The target was [ribosomal protein bS18]-alanine N-acetyltransferase from Bacillota.

Target sequence: MTVNMRLMREEDLDAVAEIEKLSFPTPWSRDIYKEELTENKFAHYYVIENNQGVVGFIGAWIIFDEIQVTNFAVLPSERTRGYGHMLFQYLINKALLKGGRLMSLEVRESNVAAQKLYQSFGLKKAGIRKRYYTDNNEDAIVMWVEL

Starting nanobody, numbered sequentially along the chain: QVQLVESGGGSVQAGGSLRLSCAASGNTSSIRAMGWFRQAPGKEREGVAALYTVIGTTYYADSVKGRFTVSLDNAKNTVYLQMNSLKPEDTALYYCAARTRYSRGGELQEQEYDYWGQGTQVTVSA

Backbone model:
Amino acid sequence: MTVNMRLMREEDLDAVAEIEKLSFPTPWSRDIYKEELTENKFAHYYVIENNQGVVGFIGAWIIFDEIQVTNFAVLPSERTRGYGHMLFQYLINKALLKGGRLMSLEVRESNVAAQKLYQSFGLKKAGIRKRYYTDNNEDAIVMWVEL
Amino acid sequence: QVQLVESGGGSVQAGGSLRLSCAASGNTSSIRAMGWFRQAPGKEREGVAALYTVIGTTYYADSVKGRFTVSLDNAKNTVYLQMNSLKPEDTALYYCAARTRYSRGGELQEQEYDYWGQGTQVTVSA
Repeated sequence: MTVNMRLMREEDLDAVAEIEKLSFPTPWSRDIYKEELTENKFAHYYVIENNQGVVGFIGAWIIFDEIQVTNFAVLPSERTRGYGHMLFQYLINKALLKGGRLMSLEVRESNVAAQKLYQSFGLKKAGIRKRYYTDNNEDAIVMWVEL
Repeated sequence: QVQLVESGGGSVQAGGSLRLSCAASGNTSSIRAMGWFRQAPGKEREGVAALYTVIGTTYYADSVKGRFTVSLDNAKNTVYLQMNSLKPEDTALYYCAARTRYSRGGELQEQEYDYWGQGTQVTVSA
């Protein structure tokens, strides 16, 4: 099994949109990702691929020293193979090279698995955003770290 | 602390235009996003338009898309709301709001904003 991580390209967007639809109750459209790749010079998106193709992605806005993780998903059928950890580490490495130091993200209160992953990278709970997720009015936990 | 002061409200006939201004002062370098909200009589406050100050991307409520434009003058720390083709249902108290962190999503949700102006009245007559 060969695993590769690289910049997301427009040619990946059909696969990205599929992972989005399978991963989130309110998925981003293909057009939103295209806009992020072509119009937002602060947006950085990466994919992880194996023998079957693109199986996950992660994205962030990197603005001066600040890093805001925007989206992060692994294809459900490919979870538990360490791809999430690999993608998150890859993003951190790329962000550090670009001068990023202060990383933050939002995560569902109910998403304990993602929270544990972030904690393993040193992120700590920093706040709560009430009713942040509009599909079920769930609170978001804000997590952050100084890298 | 950030202070926000709206101006430019007034009365106009349907089909008219108005431009609202929101001047920011205080710790303005901490602002990451600015938004416009409105509250019509008897209704809850709703998001109208928003932008991220450095990134420059903009967001609009469906009810105003194509008629309203949000913009920023960085030199003056002032955000504008150009309102064209106004309708009586646009009548509301319009608020400017700011938040001090980046967060993808919630651009038109009032709970995501930390600082608020006093509001400026817009009245659109038939």

Every structure and outcome here is a computed prediction, and none is a laboratory measurement.

## Trial 1: Y102K

Bearing the Y102K substitution in CDR3, the binder was predicted to bind much less strongly. Y102 had rested against target I63, E66 and Q68, whereas the lysine variant could not be placed reliably. Lysine might have paired with E66, but its flexible chain probably could not replace the ring's broad surface.

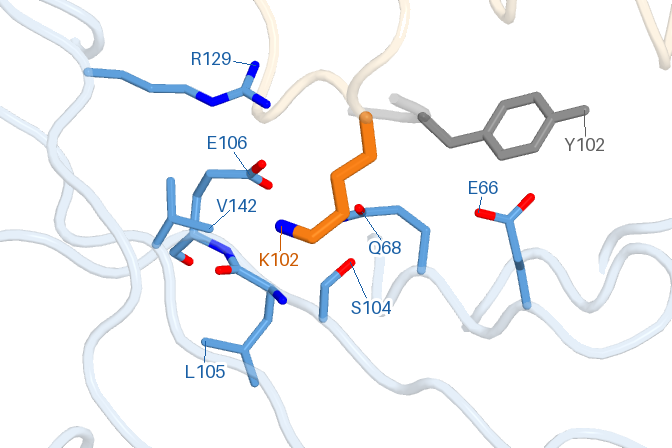
Y102K overlaid on the parent pose near target E66, Q68 and E106, with the old side chain gray, the new one orange and target residues blue. These views use one predicted model apiece and draw its polar contacts as dashes; some don't hold up in repeat predictions, and the text doesn't count them.

## Trial 2: G105I

With G105I, also in CDR3, predicted binding went down sharply. The glycine had only grazed target Y132, and the variant had no dependable binding pose. A branched side chain may have crowded the loop or restricted a backbone that needed glycine's freedom.

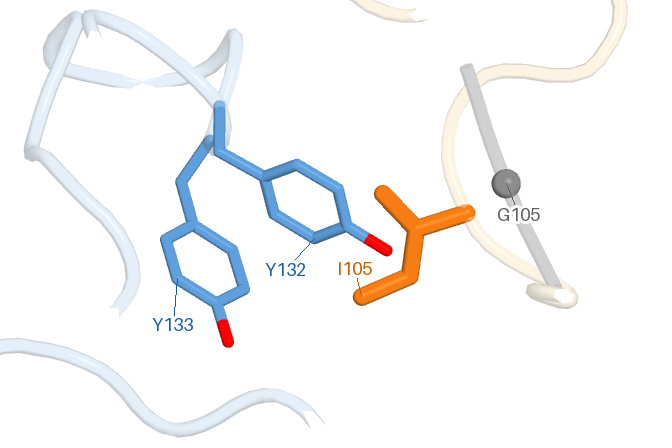
G105I beside target Y132 and Y133.

## Trial 3: R104Y

The R104Y variant was expected to bind far more weakly than the parent sequence. In CDR3, R104 had lain against target W28, W61 and T70, with its backbone hydrogen-bonded to Y132. The tyrosine variant's placement was uncertain. Arginine's flat, positive tip suits tryptophan rings, and a stiffer, neutral side chain was apparently a poor replacement.

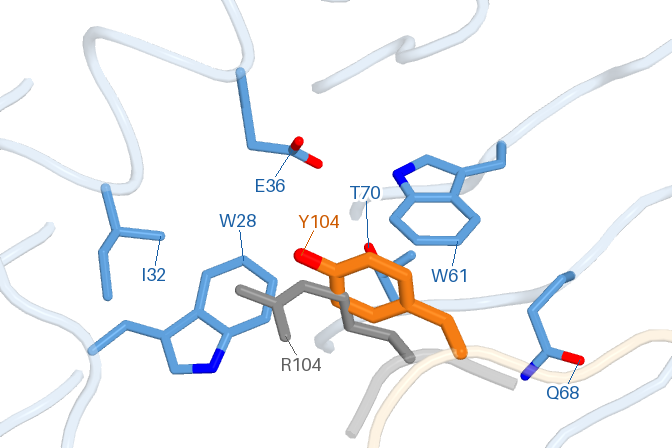
R104Y overlaid on the parent pose among target W28, W61 and T70.

## Trial 4: R104M

R104M, at the same position, strongly disfavored binding in the prediction, again leaving the pose unresolved. Methionine is long and flexible like arginine but lacks its charge and hydrogen-bond donors. A hydrophobic chain alone seemed insufficient beside target W28 and W61.

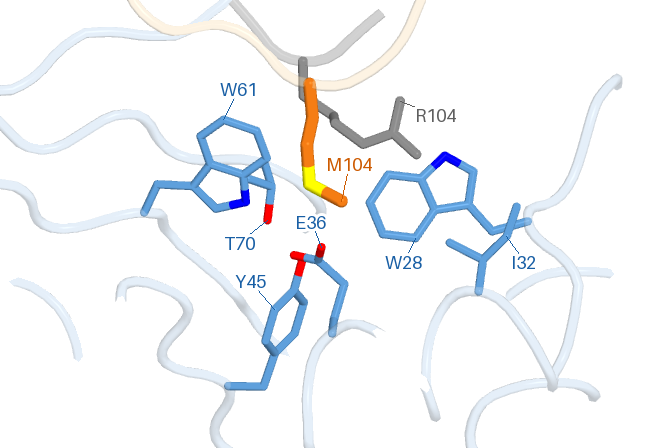
R104M near target W28, E36, W61 and T70.

## Trial 5: R104G

With R104G, the binder was expected to bind much less tightly, and no trustworthy pose emerged. Glycine could in principle keep the backbone hydrogen bond to target Y132, but it had no side chain to offer the tryptophans. Together, the three substitutions suggested a need for arginine's combination of reach and charge.

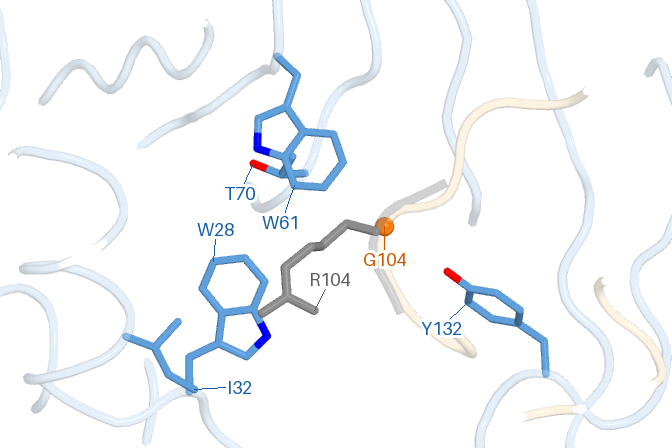
R104G overlaid on the parent pose near target W28, W61 and Y132.

## Trial 6: I55V

Bearing I55V in CDR2, the binder was predicted to bind less strongly. I55 had sat on a hydrophobic patch formed by target F42, W61 and I63. Valine is one carbon smaller and may have covered it less fully, although the variant's pose was too uncertain to tell.

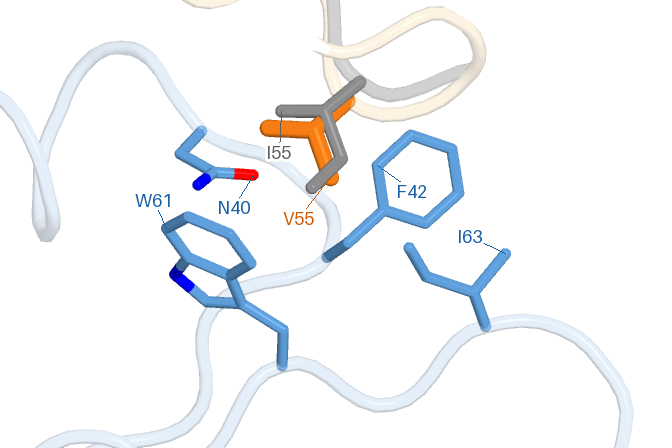
I55V beside target F42, W61 and I63.

## Trial 7: R101Y

With R101Y in CDR3, predicted binding went up. R101 had pressed against target R129, bringing two positive charges together. Tyrosine kept the contact without the like charge, so relief of repulsion was the likely benefit, perhaps helped by the ring's attraction to arginine. R101Y was carried into the parent sequence.

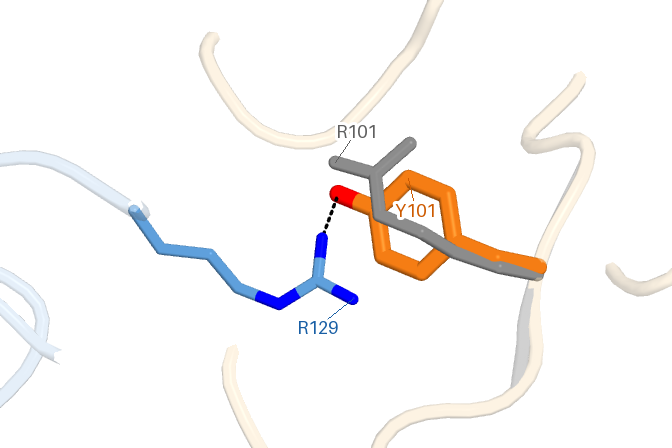
R101Y next to target R129.

## Trial 8: G105I

The G105I variant, now made alongside Y101, was expected to bind more weakly than the parent sequence. Isoleucine made fuller contact with target Y132 than glycine had, but binder Y102 lost its contact with target E66. The added bulk apparently gained one contact by disturbing another part of the loop.

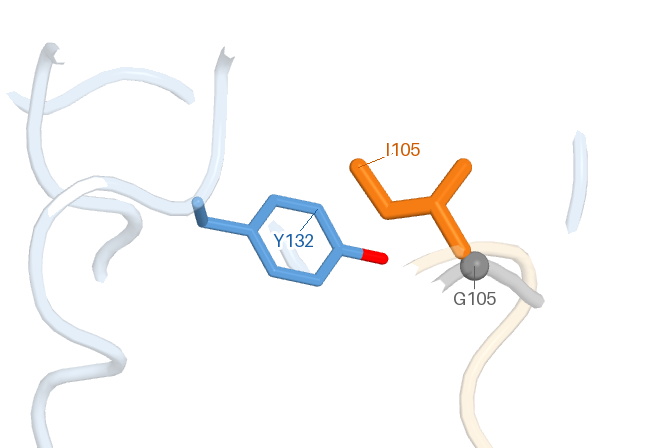
G105I beside target Y132.

## Trial 9: Y102F

Y102F strongly disfavored predicted binding, and the variant could not be positioned with confidence. Phenylalanine retained the ring that had met target I63, E66 and Q68, removing only the hydroxyl. That group may have suited the polar E66 and Q68, though no specific hydrogen bond accounted for so large an effect.

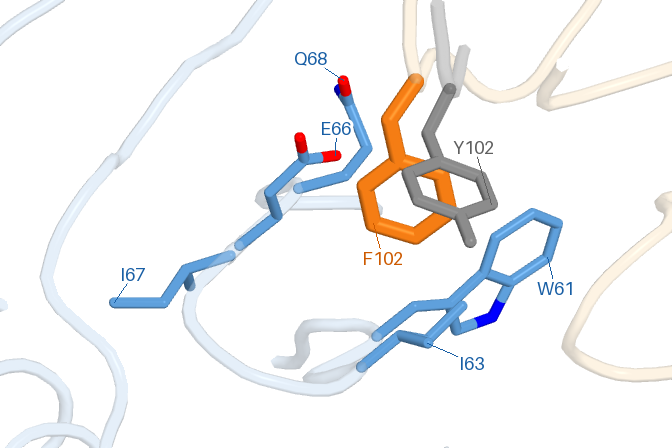
Y102F among target W61, I63, E66 and Q68.

## Trial 10: I55Y

With I55Y, the binder was expected to bind far less tightly. Isoleucine's fit against target F42, W61 and I63 gave way to an ill-defined pose. The longer, hydroxyl-tipped ring was plausibly too large for that spot.

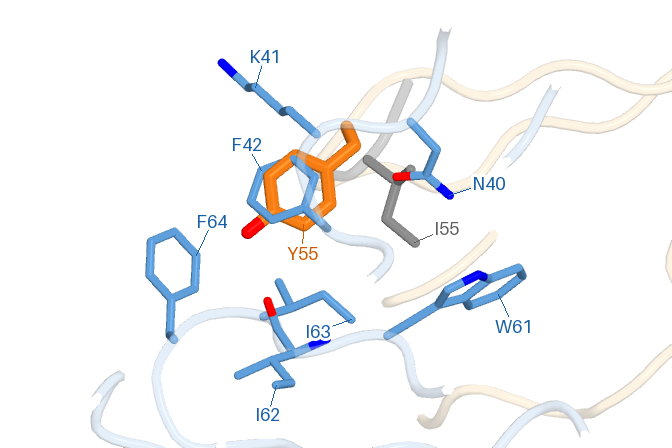
I55Y overlaid on the parent pose near target F42, W61 and I63.

## Trial 11: E112Y

Bearing E112Y in CDR3, the binder was predicted to bind more strongly. E112 had formed a salt bridge with target R129 in the starting design, but by now it only brushed R129 and Y132, so there was probably little to lose. Tyrosine lay against target Y132 and hydrogen-bonded to its backbone.

Binder R104 also left target T70 and formed salt bridges with E35 and E36, so the gain may not have been purely local. E112Y joined R101Y in the parent sequence.

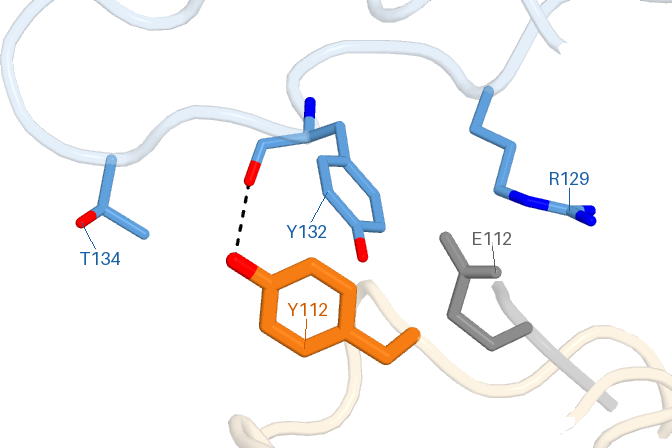
E112Y near target R129, Y132 and T134.

## Trial 12: I55V

When I55V was tried on this parent sequence, predicted binding stayed about level. Valine kept isoleucine's contacts with target F42, W61 and I63. The substitution that had been costly in trial 6 was now tolerated, perhaps because the rest of the interface held better. It offered no advantage, and I55 stayed.

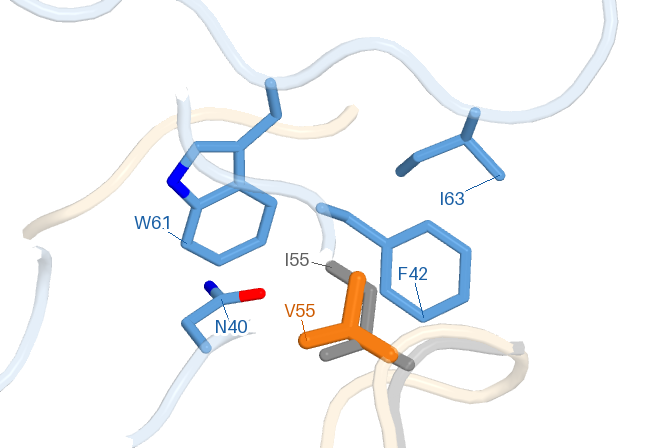
I55V against target F42, W61 and I63.

## Trial 13: R32Y

The R32Y variant was expected to bind much more weakly than the parent sequence. R32, in CDR1, had made a salt bridge with target E66, which neutral tyrosine could not form, and the variant lacked a reliable pose. The contrast with R101Y was instructive: that arginine had faced a like charge, while this one faced an opposite charge.

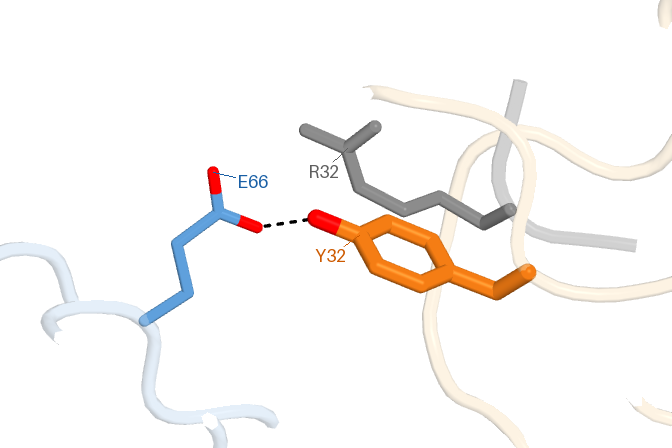
R32Y near target E66.

## Trial 14: I55Y

I55Y, retested with Y101 and Y112 present, disfavored binding in the prediction. Tyrosine kept the contact with target F42, reached N40 and hydrogen-bonded to the backbone of E39, but it gave up W61 and I63. The new polar contacts apparently did not repay the lost hydrophobic ones.

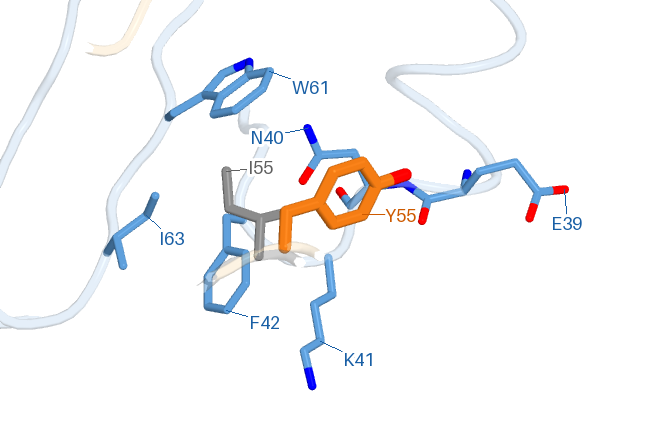
I55Y near target E39, N40, F42, W61 and I63.

## Trial 15: Y52L

With Y52L in CDR2, the binder was expected to bind far less tightly. Leucine still touched target W61, as tyrosine had. Binder R104, however, lost W61 and its salt bridges with target E35 and E36, instead pairing with E20 and contacting N71. The Y52 ring may therefore have helped hold CDR3 in position, a role that its direct contact did not reveal.

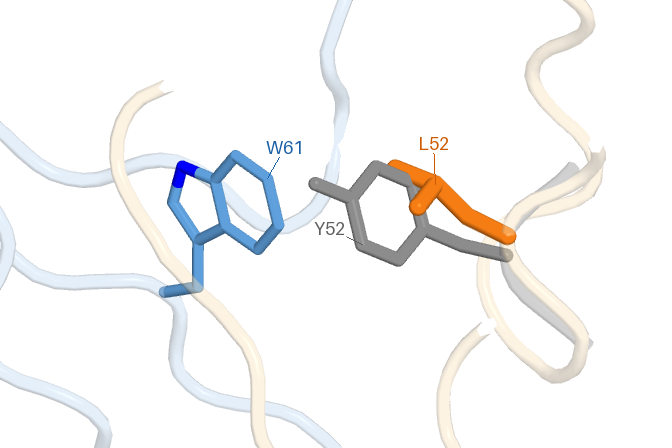
Y52L beside target W61.

## Trial 16: Y112M

Bearing Y112M, the binder was predicted to bind more strongly. Methionine gave up tyrosine's hydrogen bond to the backbone of target Y132 but nestled against both R129 and Y132. Binder S103 regained a hydrogen bond to target E106. Binder R104 released target E35 and E36, recovering its T70 contact and its backbone hydrogen bond to Y132. The flexible side chain perhaps let the loop settle better, and M112 was kept.

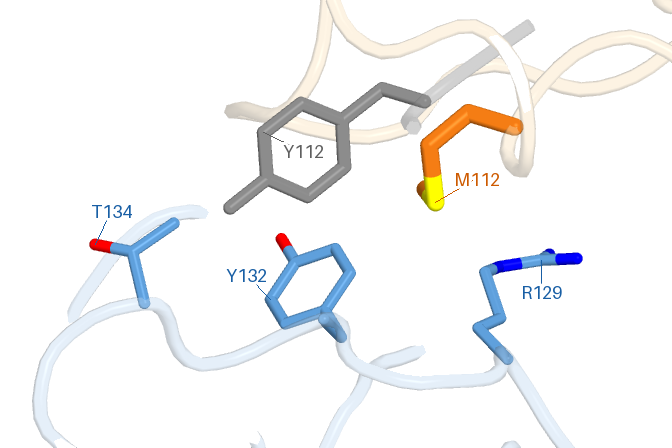
Y112M near target R129, Y132 and T134.

## The resulting design

The best design combined R101Y and E112M, the latter reached by way of tyrosine. It was predicted to bind far better than the starting nanobody, with moderate confidence in the modelled interface.

Final sequence: QVQLVESGGGSVQAGGSLRLSCAASGNTSSIRAMGWFRQAPGKEREGVAALYTVIGTTYYADSVKGRFTVSLDNAKNTVYLQMNSLKPEDTALYYCAARTYYSRGGELQEQMYDYWGQGTQVTVSA

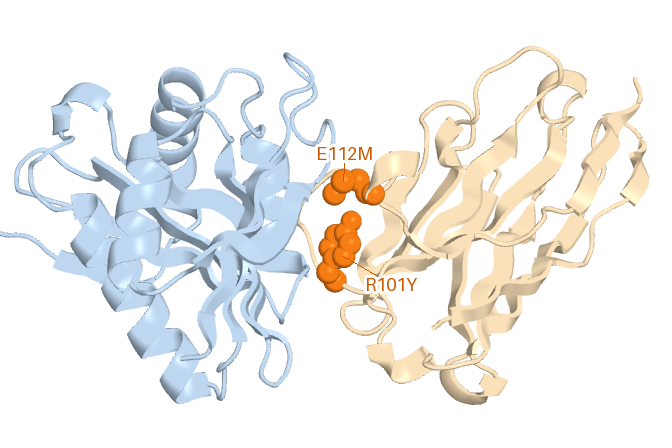
The whole final complex, with the target pale blue, the binder pale orange and the side chains that differ from the start as orange spheres.

## What the target wanted

The predictions favored a CDR3 anchored by R104 against target W28, W61 and T70, and by Y102 against target W61, I63, E66 and Q68. Even phenylalanine was a poor stand-in at 102. In the final model, binder S103 added hydrogen bonds to target E106 and Y132, and binder Q111 bonded to the backbone of target R131, though neither position was varied.

Outside CDR3, the predictions favored the positive R32 opposite target E66, the aromatic Y52 beside target W61, and a compact aliphatic residue at binder position 55 on the F42, W61 and I63 patch. Isoleucine was more dependable there than valine. The untested binder V54 covered the adjoining target F42, I63 and F64.

The predicted gains came around target R129 and Y132, from uncharged side chains with good contact surface: tyrosine at binder position 101 and methionine at 112. The predictions argued against a positive charge at 101, bulk at 105, tyrosine at 55, and giving up the arginines at 32 and 104 or the tyrosines at 52 and 102.